Antibody mutations at the surface of a Cetobacterium HMA domain

The target is an HMA domain-containing protein from Cetobacterium: MKKTIWIKNFVSRENADNIKSVFTDIKEVDSITVDYDARTVVLKTSEVFSDAKIRELFKRANSTYEILKIE

The starting Fv, numbered sequentially along each chain (H: heavy, L: light, target residues unprefixed), is: VH: QVQLQQPGTDLVKPGASVKLSCKASGYIDTDVNFHWVKQRPGQGLEWIGNIHLGNGVINQNEKFKNKATLTVDKSSSTAYMHLSSLTSEDSAVYYCAILQEGDEYWGQGTTLTVSS VL: DIVMTQSQKFMSTSVGDRVSVTCKASQNIKKFVAWYQQKPGQSPKALIYSASHRFSGVPDRFTGSGSGTDFTLTISDVQSEDLTEYFCEQYYSYPATFGGGTKLEIK

Computed backbone of the complex, before any changes:
């Protein structure tokens, strides 16, 4: 599965590292790529993640990020 | 569906302080930021700042750092903005807004009038 | 602070026409622009984010374009309810800033 998460408010590199650390601990996550210039996160997984699950995982990153879209 | 409830009007005297509220009703995630926006009559919109409901992290426009203090009450899903040392320049409509699940929700605004 | 300039305060149009509202940033803000609609006595309603993406429920007649410093909100097949005010917003850097607004009125 591939999902692109559009983030409104990336404010620092530390924010991106927090997201990466949460997702890299999950066995079903094949890759996570943060594009700082586009403010997108590309998530590839071995199984289907619901949008609700993705939002919950972002919450675990202690993020203050505003997700505009998941597609 | 989320609704943001703001008192409609408030009338205060110069030099006083006021605490404006924005209460979320319906389903609300604690992983949201409450934004505050000022709109003076005949003027555009000014972003005051935001505060995260779940952890209280604040980003604030430097222009308002000595005017506005942002707080939240997580248990009641309510954001507050305290405005101090009020002058006629503070007379405006004050909106709160959140982004949740890809949708932007705005309160109807509080019209604050500072009059002598 | 990044200044967002809407050079046209008023624009005349007719129902059924195509109209374009423009916004210029004082520096390169990539695509981090939102567009809002505001009717008299109402709160703003978000239309567009990331310069060109519609919020849920926004009609297809609203399209956004541009990147860098020059941005456009285009309304095709203008409806009577569209004859109101539009603001751009940059969220590239804090503090977020808004354009001065453009009021669409009947020709």
């Amino acid at each position: 599965m591939k999902k692109t998460i559009w983030i409104k408010n990336f404010v620092s590199r530390e924010n991106a590292d927090n997201i990466k650390s949460v997702f890299t601990d999950i066995k079903e996550v094949d890759s996570i790529t943060v594009d700082y210039d586009a403010r997108t996160v590309v998530l590839k997984t071995s199984e289907v993640f619901s949008d609700a699950k993705i939002r919950e995982l972002f919450k675990r990153a202690n993020s203050t990020y505003e997700i505009l879209k998941i597609e | 569906q989320v609704q943001l409830q703001q008192p409609g009007t408030d009338l205060v005297k110069p030099g006083a302080s006021v605490k404006l509220s924005c209460k979320a009703s319906g389903y609300i995630d604690t992983d949201v930021n409450f934004h505050w926006v000022k709109q003076r009559p005949g003027q555009g919109l000014e972003w005051i700042g935001n505060i995260h409901l779940g952890n209280g992290v604040i980003n604030q426009n430097e222009k308002f750092k000595n005017k506005a203090t942002l707080t939240v009450d997580k248990s009641s899903s309510t954001a507050y903005m305290h405005l101090s040392s009020l002058t006629s320049e503070d007379s405006a409509v004050y909106y709160c807004a959140i982004l949740q699940e890809g949708d932007e929700y705005w309160g109807q605004g509080t019209t604050l009038t500072v009059s002598s | 602070d990044i200044v967002m300039t809407q050079s046209q305060k008023f624009m005349s149009t007719s129902v059924g026409d195509r109209v374009s509202v423009t916004c210029k940033a004082s520096q390169n803000i990539k695509k981090f622009v939102a567009w809002y609609q505001q009717k008299p006595g109402q709160s703003p309603k978000a239309l567009i984010y990331s310069a060109s993406h519609r919020f849920s429920g926004v009609p297809d007649r609203f399209t956004g374009s541009g990147s860098g410093t020059d941005f456009t909100l285009t309304i095709s097949d203008v409806q009577s309810e569209d004859l109101t005010e539009y603001f751009c917003e940059q969220y590239y850097s804090y503090p977020a800033t808004f354009g001065g607004g453009t009021k669409l009125e009947i020709k």

Every structure and binding outcome here is a computed prediction, not a measurement.

1. L:Tyr91 lies against Lys8 and hydrogen-bonds through its backbone to Arg39, while L:Ala96 makes no lasting contact. Are L:Y91F and L:A96W predicted to weaken or strengthen the grip?

Result: They strengthen it greatly, giving the new working design. L:Phe91 keeps the tyrosine's contacts and L:Trp96 reaches Asn9, plausibly filling empty space, though neither mutation is tested alone.

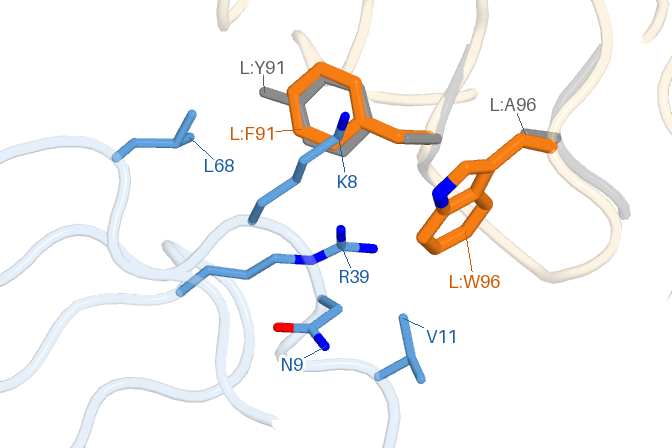
L:Y91F and L:A96W near Lys8, Asn9 and Arg39, with old side chains gray, new ones orange and target residues blue. These views use one predicted model apiece and draw its polar contacts as dashes; the text counts only contacts that most of the models share.

2. H:Leu99 rests on Glu66 and Leu68, and L:Phe91 on Lys8. Do H:L99K and L:F91E improve predicted affinity?

Result: No, it drops sharply. The model cannot place this variant reliably. Burying charges where hydrophobic side chains sat may be costly.

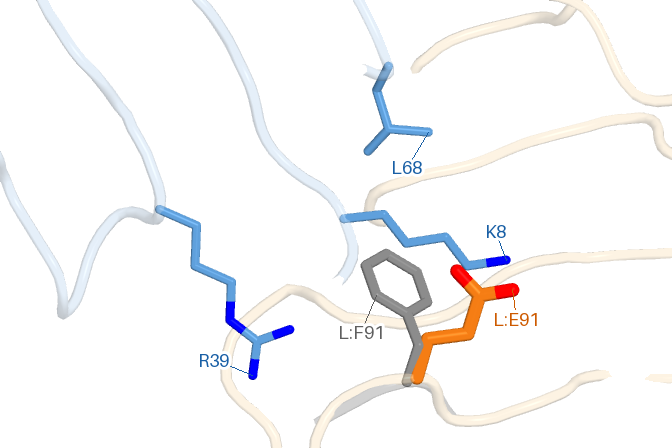
L:F91E near Lys8, Arg39 and Leu68, overlaid on the earlier design's pose.

3. L:Lys30 forms a salt bridge with Asp37, and framework residue L:Tyr49 touches Leu68. Do L:K30Y and L:Y49I sacrifice modelled binding strength?

Result: Yes, a great deal. No dependable pose emerges, so blaming the missing charge or the missing ring at L:49 is conjecture.

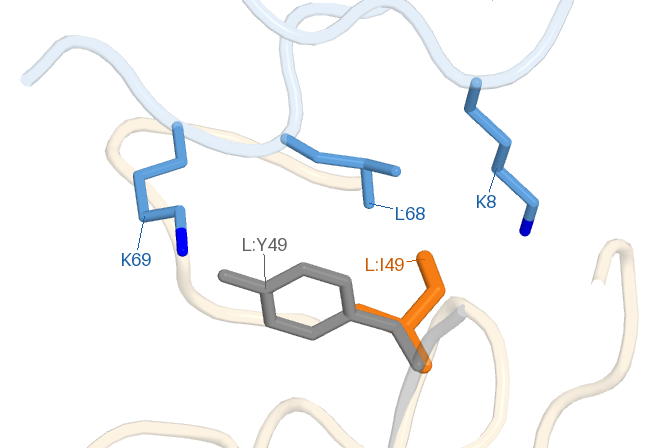
L:Y49I near Lys8, Leu68 and Lys69, overlaid on the earlier design's pose.

4. L:Phe32 leans on Arg39, and L:Tyr49 on Leu68. Is the variant with L:F32L and L:Y49F predicted to be the better binder?

Result: Yes, by far, and it becomes the working design. L:Leu32 still meets Arg39, while L:Phe49 spans Trp6, Leu68 and Lys69. H:Asn55 gains a hydrogen bond to Ser63, and L:Lys30 touches Asp37 without its salt bridge. Trimming both side chains may let the surfaces settle together.

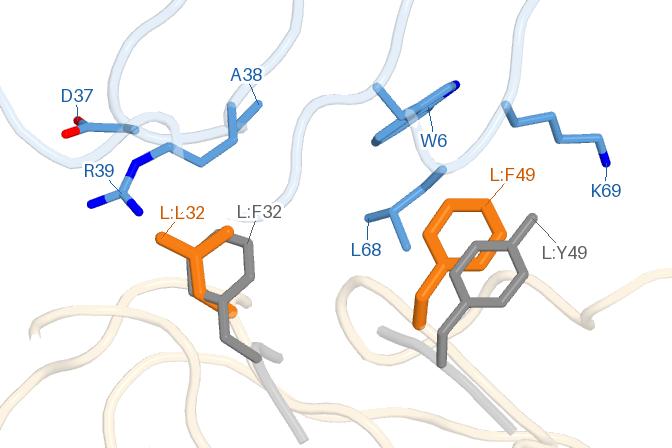
L:Y49F and L:F32L with Trp6, Arg39, Leu68 and Lys69.

5. H:Gly102 in CDR-H3 grazes Arg55, Ile67 and Leu68, and L:Phe49 covers Trp6, Leu68 and Lys69. What is the computed binding outcome of H:G102F with L:F49Y?

Result: Severely impaired binding. H:Phe102 lies along Ile67 to Ile70 and L:Tyr49 keeps the same partners, but H:Glu101 leaves Arg55. The loop may need glycine's flexibility, or the restored hydroxyl may fit poorly.

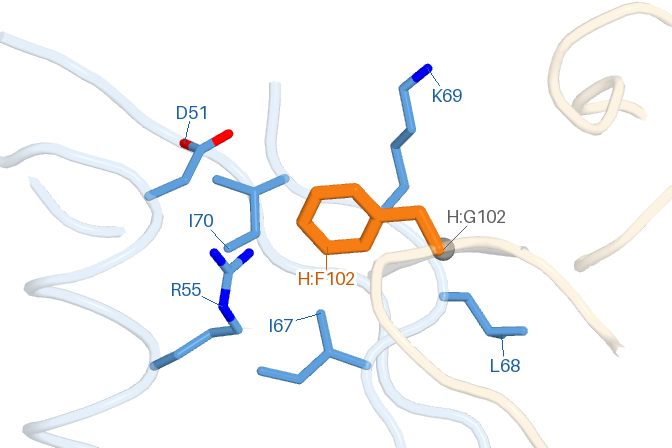
H:G102F beside Arg55 and the stretch from Ile67 to Ile70.

6. H:Leu99 contacts Glu66 and Leu68, and L:Tyr94 contacts Val11. How is predicted binding affected by H:L99I and L:Y94P?

Result: Negatively. H:Ile99 loses Leu68, and L:Pro94 only brushes Val11. Earlier branching and a shorter reach probably leave both hydrophobic patches less covered.

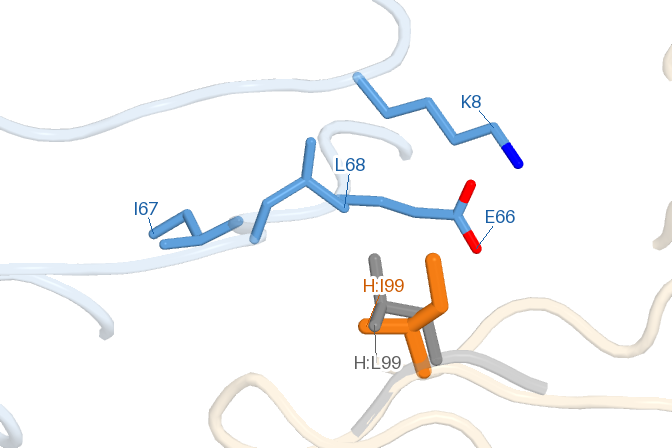
H:L99I near Glu66 and Leu68.

7. L:Leu32 meets Arg39, while L:Phe91 touches Lys8 and Leu68 and bonds to Arg39 through its backbone. Are the reversions L:L32F and L:F91Y expected to weaken or strengthen the grip?

Result: They weaken it greatly. L:Tyr91 keeps those contacts, L:Phe32 adds Ala38, and salt bridges form from L:Lys30 to Asp37 and H:Asp31 to Lys59. These gains leave the decline unexplained.

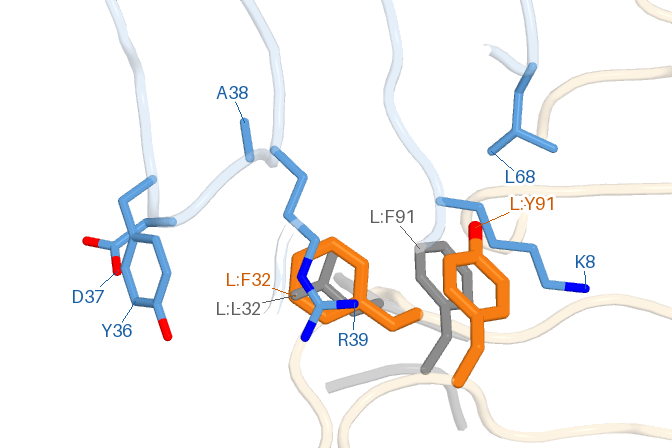
L:F91Y and L:L32F with Lys8, Ala38, Arg39 and Leu68.

8. H:Asp29 skims Lys59, and L:Phe91 sits against Lys8 and Leu68. Do H:D29Q and L:F91E improve modelled affinity?

Result: No, it drops. H:Gln29 remains marginal. L:Glu91 pairs with Lys8 but loses Leu68 and the Arg39 backbone bond, while L:Glu89 loses its own bridge to Lys8. The new acid seems merely to replace an existing partner at the expense of packing.

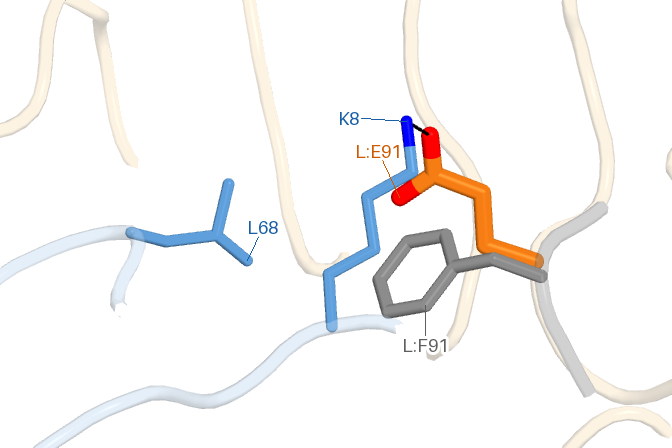
L:F91E beside Lys8 and Leu68.

9. H:Asn55 hydrogen-bonds to Ser63, and H:Glu101 rests against Arg55. Do H:N55Y and H:E101Y sacrifice predicted binding strength?

Result: No, strength is preserved, and the working design stays. Each tyrosine lies against the same partner, with packing perhaps offsetting the lost Ser63 bond.

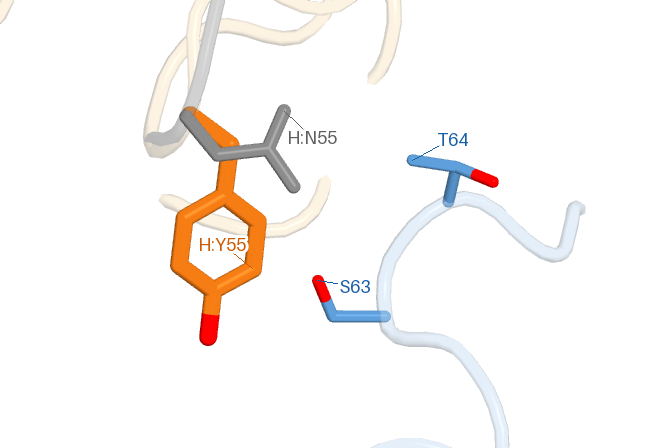
H:N55Y near Ser63 and Thr64.

10. L:Leu32 touches Arg39, and L:Ser50 just reaches Trp6. Is the variant with L:L32F and L:S50A predicted to bind better?

Result: No, far worse. L:Ala50 loses Trp6, while L:Phe32 adds Ala38 and the Asp37 salt bridge returns. Both reversions to L:Phe32 accompany large losses, suggesting that leucine fits better, although each has a companion mutation.

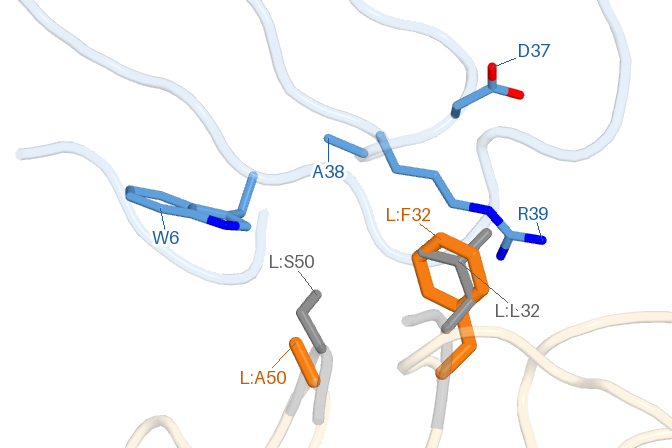
L:L32F and L:S50A with Trp6, Asp37, Ala38 and Arg39.

11. H:Asp31 lies against Lys59 and Ser63, and L:Tyr94 against Val11. What is the modelled outcome of H:D31R with L:Y94S?

Result: Impaired binding. H:Arg31 gains a salt bridge to Glu56 and a backbone bond to Lys59. However, L:Ser94 leaves Val11, L:Trp96 leaves Asn9, and L:Phe91 loses its Arg39 bond. A loosened CDR-L3 may outweigh the gains.

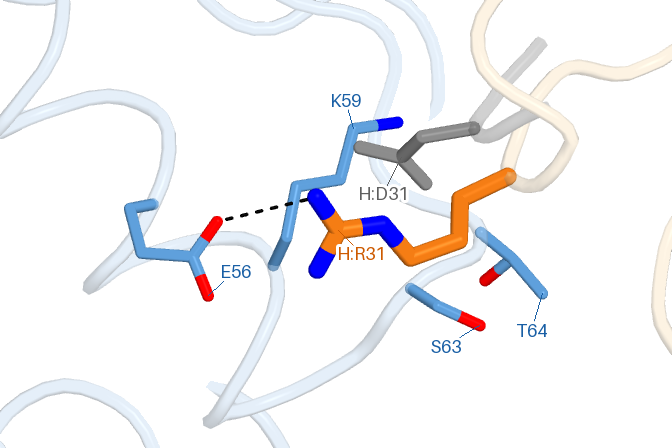
H:D31R among Glu56, Lys59 and Ser63.

12. H:Glu101 touches Arg55, and L:Phe55 touches Leu68. How is computed binding affected by H:E101W and L:F55Y?

Result: Hardly at all, and neither is kept. Both retain their partners. Since glutamate, tyrosine and tryptophan all serve at H:101, that contact appears undemanding.

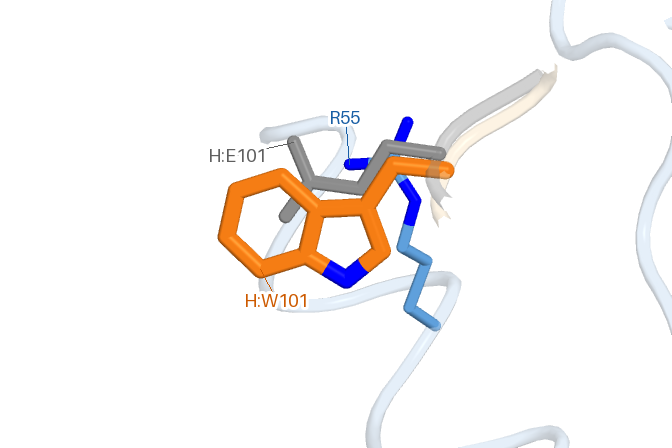
H:E101W beside Arg55.

13. H:Val57 rests on Thr64, and L:Glu89 forms a salt bridge with Lys8. Are H:V57H and L:E89Y predicted to weaken or strengthen the grip?

Result: They weaken it greatly. H:His57 keeps Thr64, but L:Tyr89 scarcely reaches Lys8. Depriving this enclosed lysine of a countercharge is a likely cost.

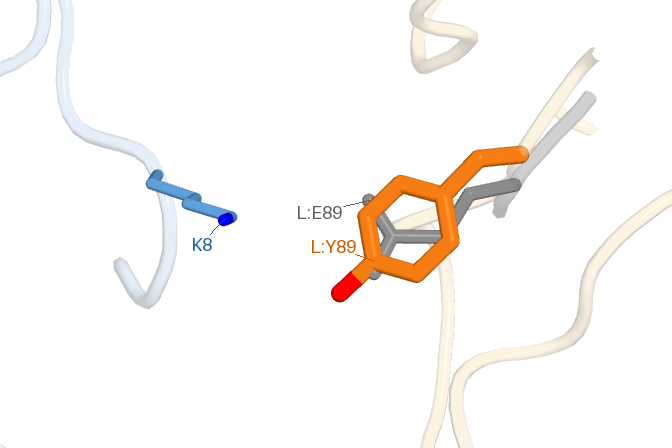
L:E89Y beside Lys8.

14. H:Glu104 also forms a salt bridge with Lys8, while L:Phe91 contacts Lys8 and Leu68. Do H:E104Q and L:F91Q improve expected affinity?

Result: No, it falls steeply. The pose is too uncertain to read, but removing both an acid and a ring could dismantle the site that holds Lys8.

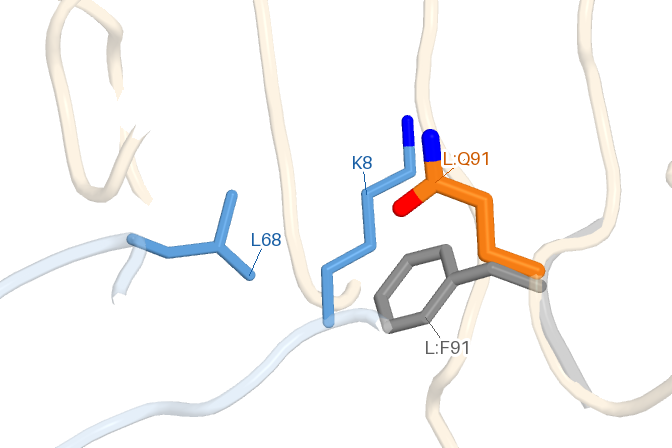
L:F91Q near Lys8 and Leu68, overlaid on the earlier design's pose.

15. H:His52 touches Ser63 and Thr64 and hydrogen-bonds to the Ser63 backbone, while L:His53 lies on Trp6. Do H:H52S and L:H53M sacrifice predicted binding strength?

Result: No, strength improves, and this becomes the working design. H:Ser52 only grazes Thr64, L:Met53 stays on Trp6, and H:Asp31 gains a salt bridge to Lys59. Flexible, nonpolar methionine may suit the indole ring, or serine may relieve crowding.

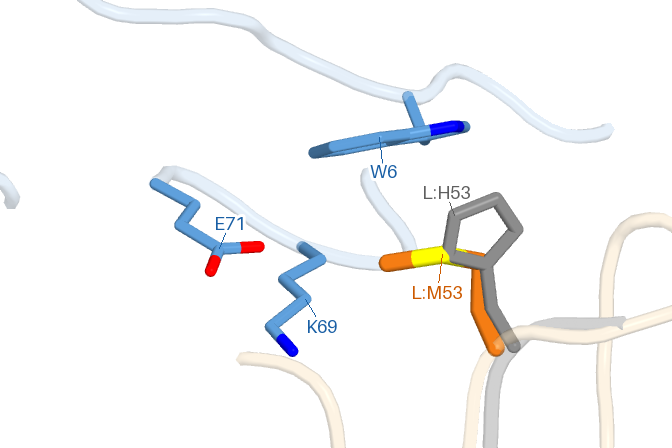
L:H53M with Trp6, Lys69 and Glu71.

16. H:Ser52 brushes Thr64, and L:Phe49 spans Trp6, Leu68 and Lys69. Is the variant with H:S52T and L:F49L predicted to be the better binder?

Result: No, much worse. H:Thr52 meets Thr64 and L:Met53 reaches Lys69, but L:Leu49 holds only Leu68. L:Phe55 also leaves Leu68, and H:Glu104 loses its Lys8 bridge. The flat ring at L:49 may support these neighbouring contacts.

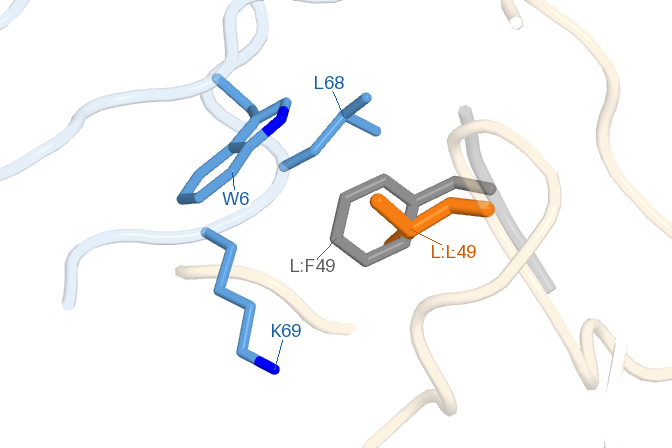
L:F49L with Trp6, Leu68 and Lys69.

17. L:Tyr92 bonds through its backbone to Arg39, and L:Tyr94 covers Val11. What is the predicted outcome of L:Y92Q with L:Y94F?

Result: Impaired binding. Both contacts survive, although H:Asn33 loses a hydrogen bond to Glu66. The local contacts offer no clear explanation.

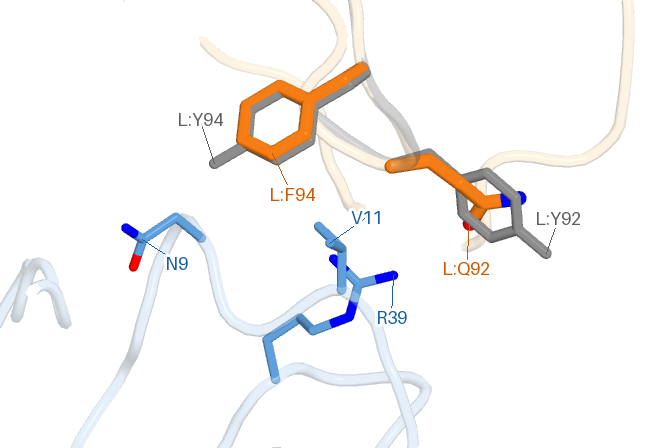
L:Y92Q and L:Y94F near Asn9, Val11 and Arg39.

18. H:Asn55 hydrogen-bonds to Ser63, and L:Phe49 lies across Trp6, Leu68 and Lys69. How is modelled binding affected by H:N55S and L:F49A?

Result: Negatively. H:Ser55 only skims Ser63 and Thr64, L:Ala49 retains just Leu68, and the bridge from H:Asp31 to Lys59 disappears. L:Met53 reaches Lys69, but apparently cannot make up for the shortened side chains.

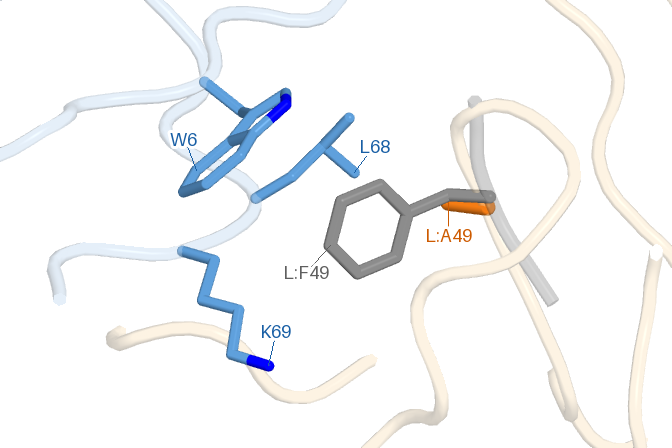
L:F49A with Trp6, Leu68 and Lys69.

The best design overall comes from trial 15 and carries H:H52S, L:F32L, L:Y49F, L:H53M, L:Y91F and L:A96W. It is confidently modelled and predicted to bind far better than the start: VH: QVQLQQPGTDLVKPGASVKLSCKASGYIDTDVNFHWVKQRPGQGLEWIGNISLGNGVINQNEKFKNKATLTVDKSSSTAYMHLSSLTSEDSAVYYCAILQEGDEYWGQGTTLTVSS VL: DIVMTQSQKFMSTSVGDRVSVTCKASQNIKKLVAWYQQKPGQSPKALIFSASMRFSGVPDRFTGSGSGTDFTLTISDVQSEDLTEYFCEQFYSYPWTFGGGTKLEIK

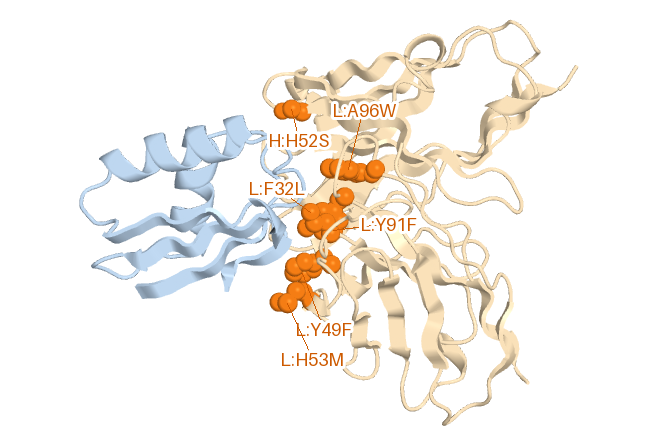
The final complex, with the target pale blue, the binder pale orange and side chains that differ from the start as orange spheres.

What does this target want from a binder? Because mutations come in pairs, preferences at single positions are inferences. The predictions favor hydrophobic cover over the strand residues Trp6, Leu68 and Lys69, supplied by L:Phe49, L:Met53, H:Leu99 and an aromatic ring at L:55. They favor surrounding Lys8 with the acids L:Glu89 and H:Glu104 and the rings L:Phe91 and L:Trp96, with the tryptophan and L:Tyr94 also covering the loop at Asn9 and Val11.

At Arg39, they favor leucine at L:32 and keep the backbone bond from L:Tyr92. The heavy chain supplies polar partners: H:Asn33 and H:His35 for Glu66, H:Asn55 for Ser63, and H:Asp29 and H:Asp31 for Lys59. H:52 can be small, and H:101 tolerates large rings.

The predictions disfavor aliphatic residues at L:49, polar or charged ones at L:91, shrinking L:94 and removing the acids around Lys8, and probably bulk at H:102. An added salt bridge or contact does not reliably improve predicted binding, especially when existing packing is lost.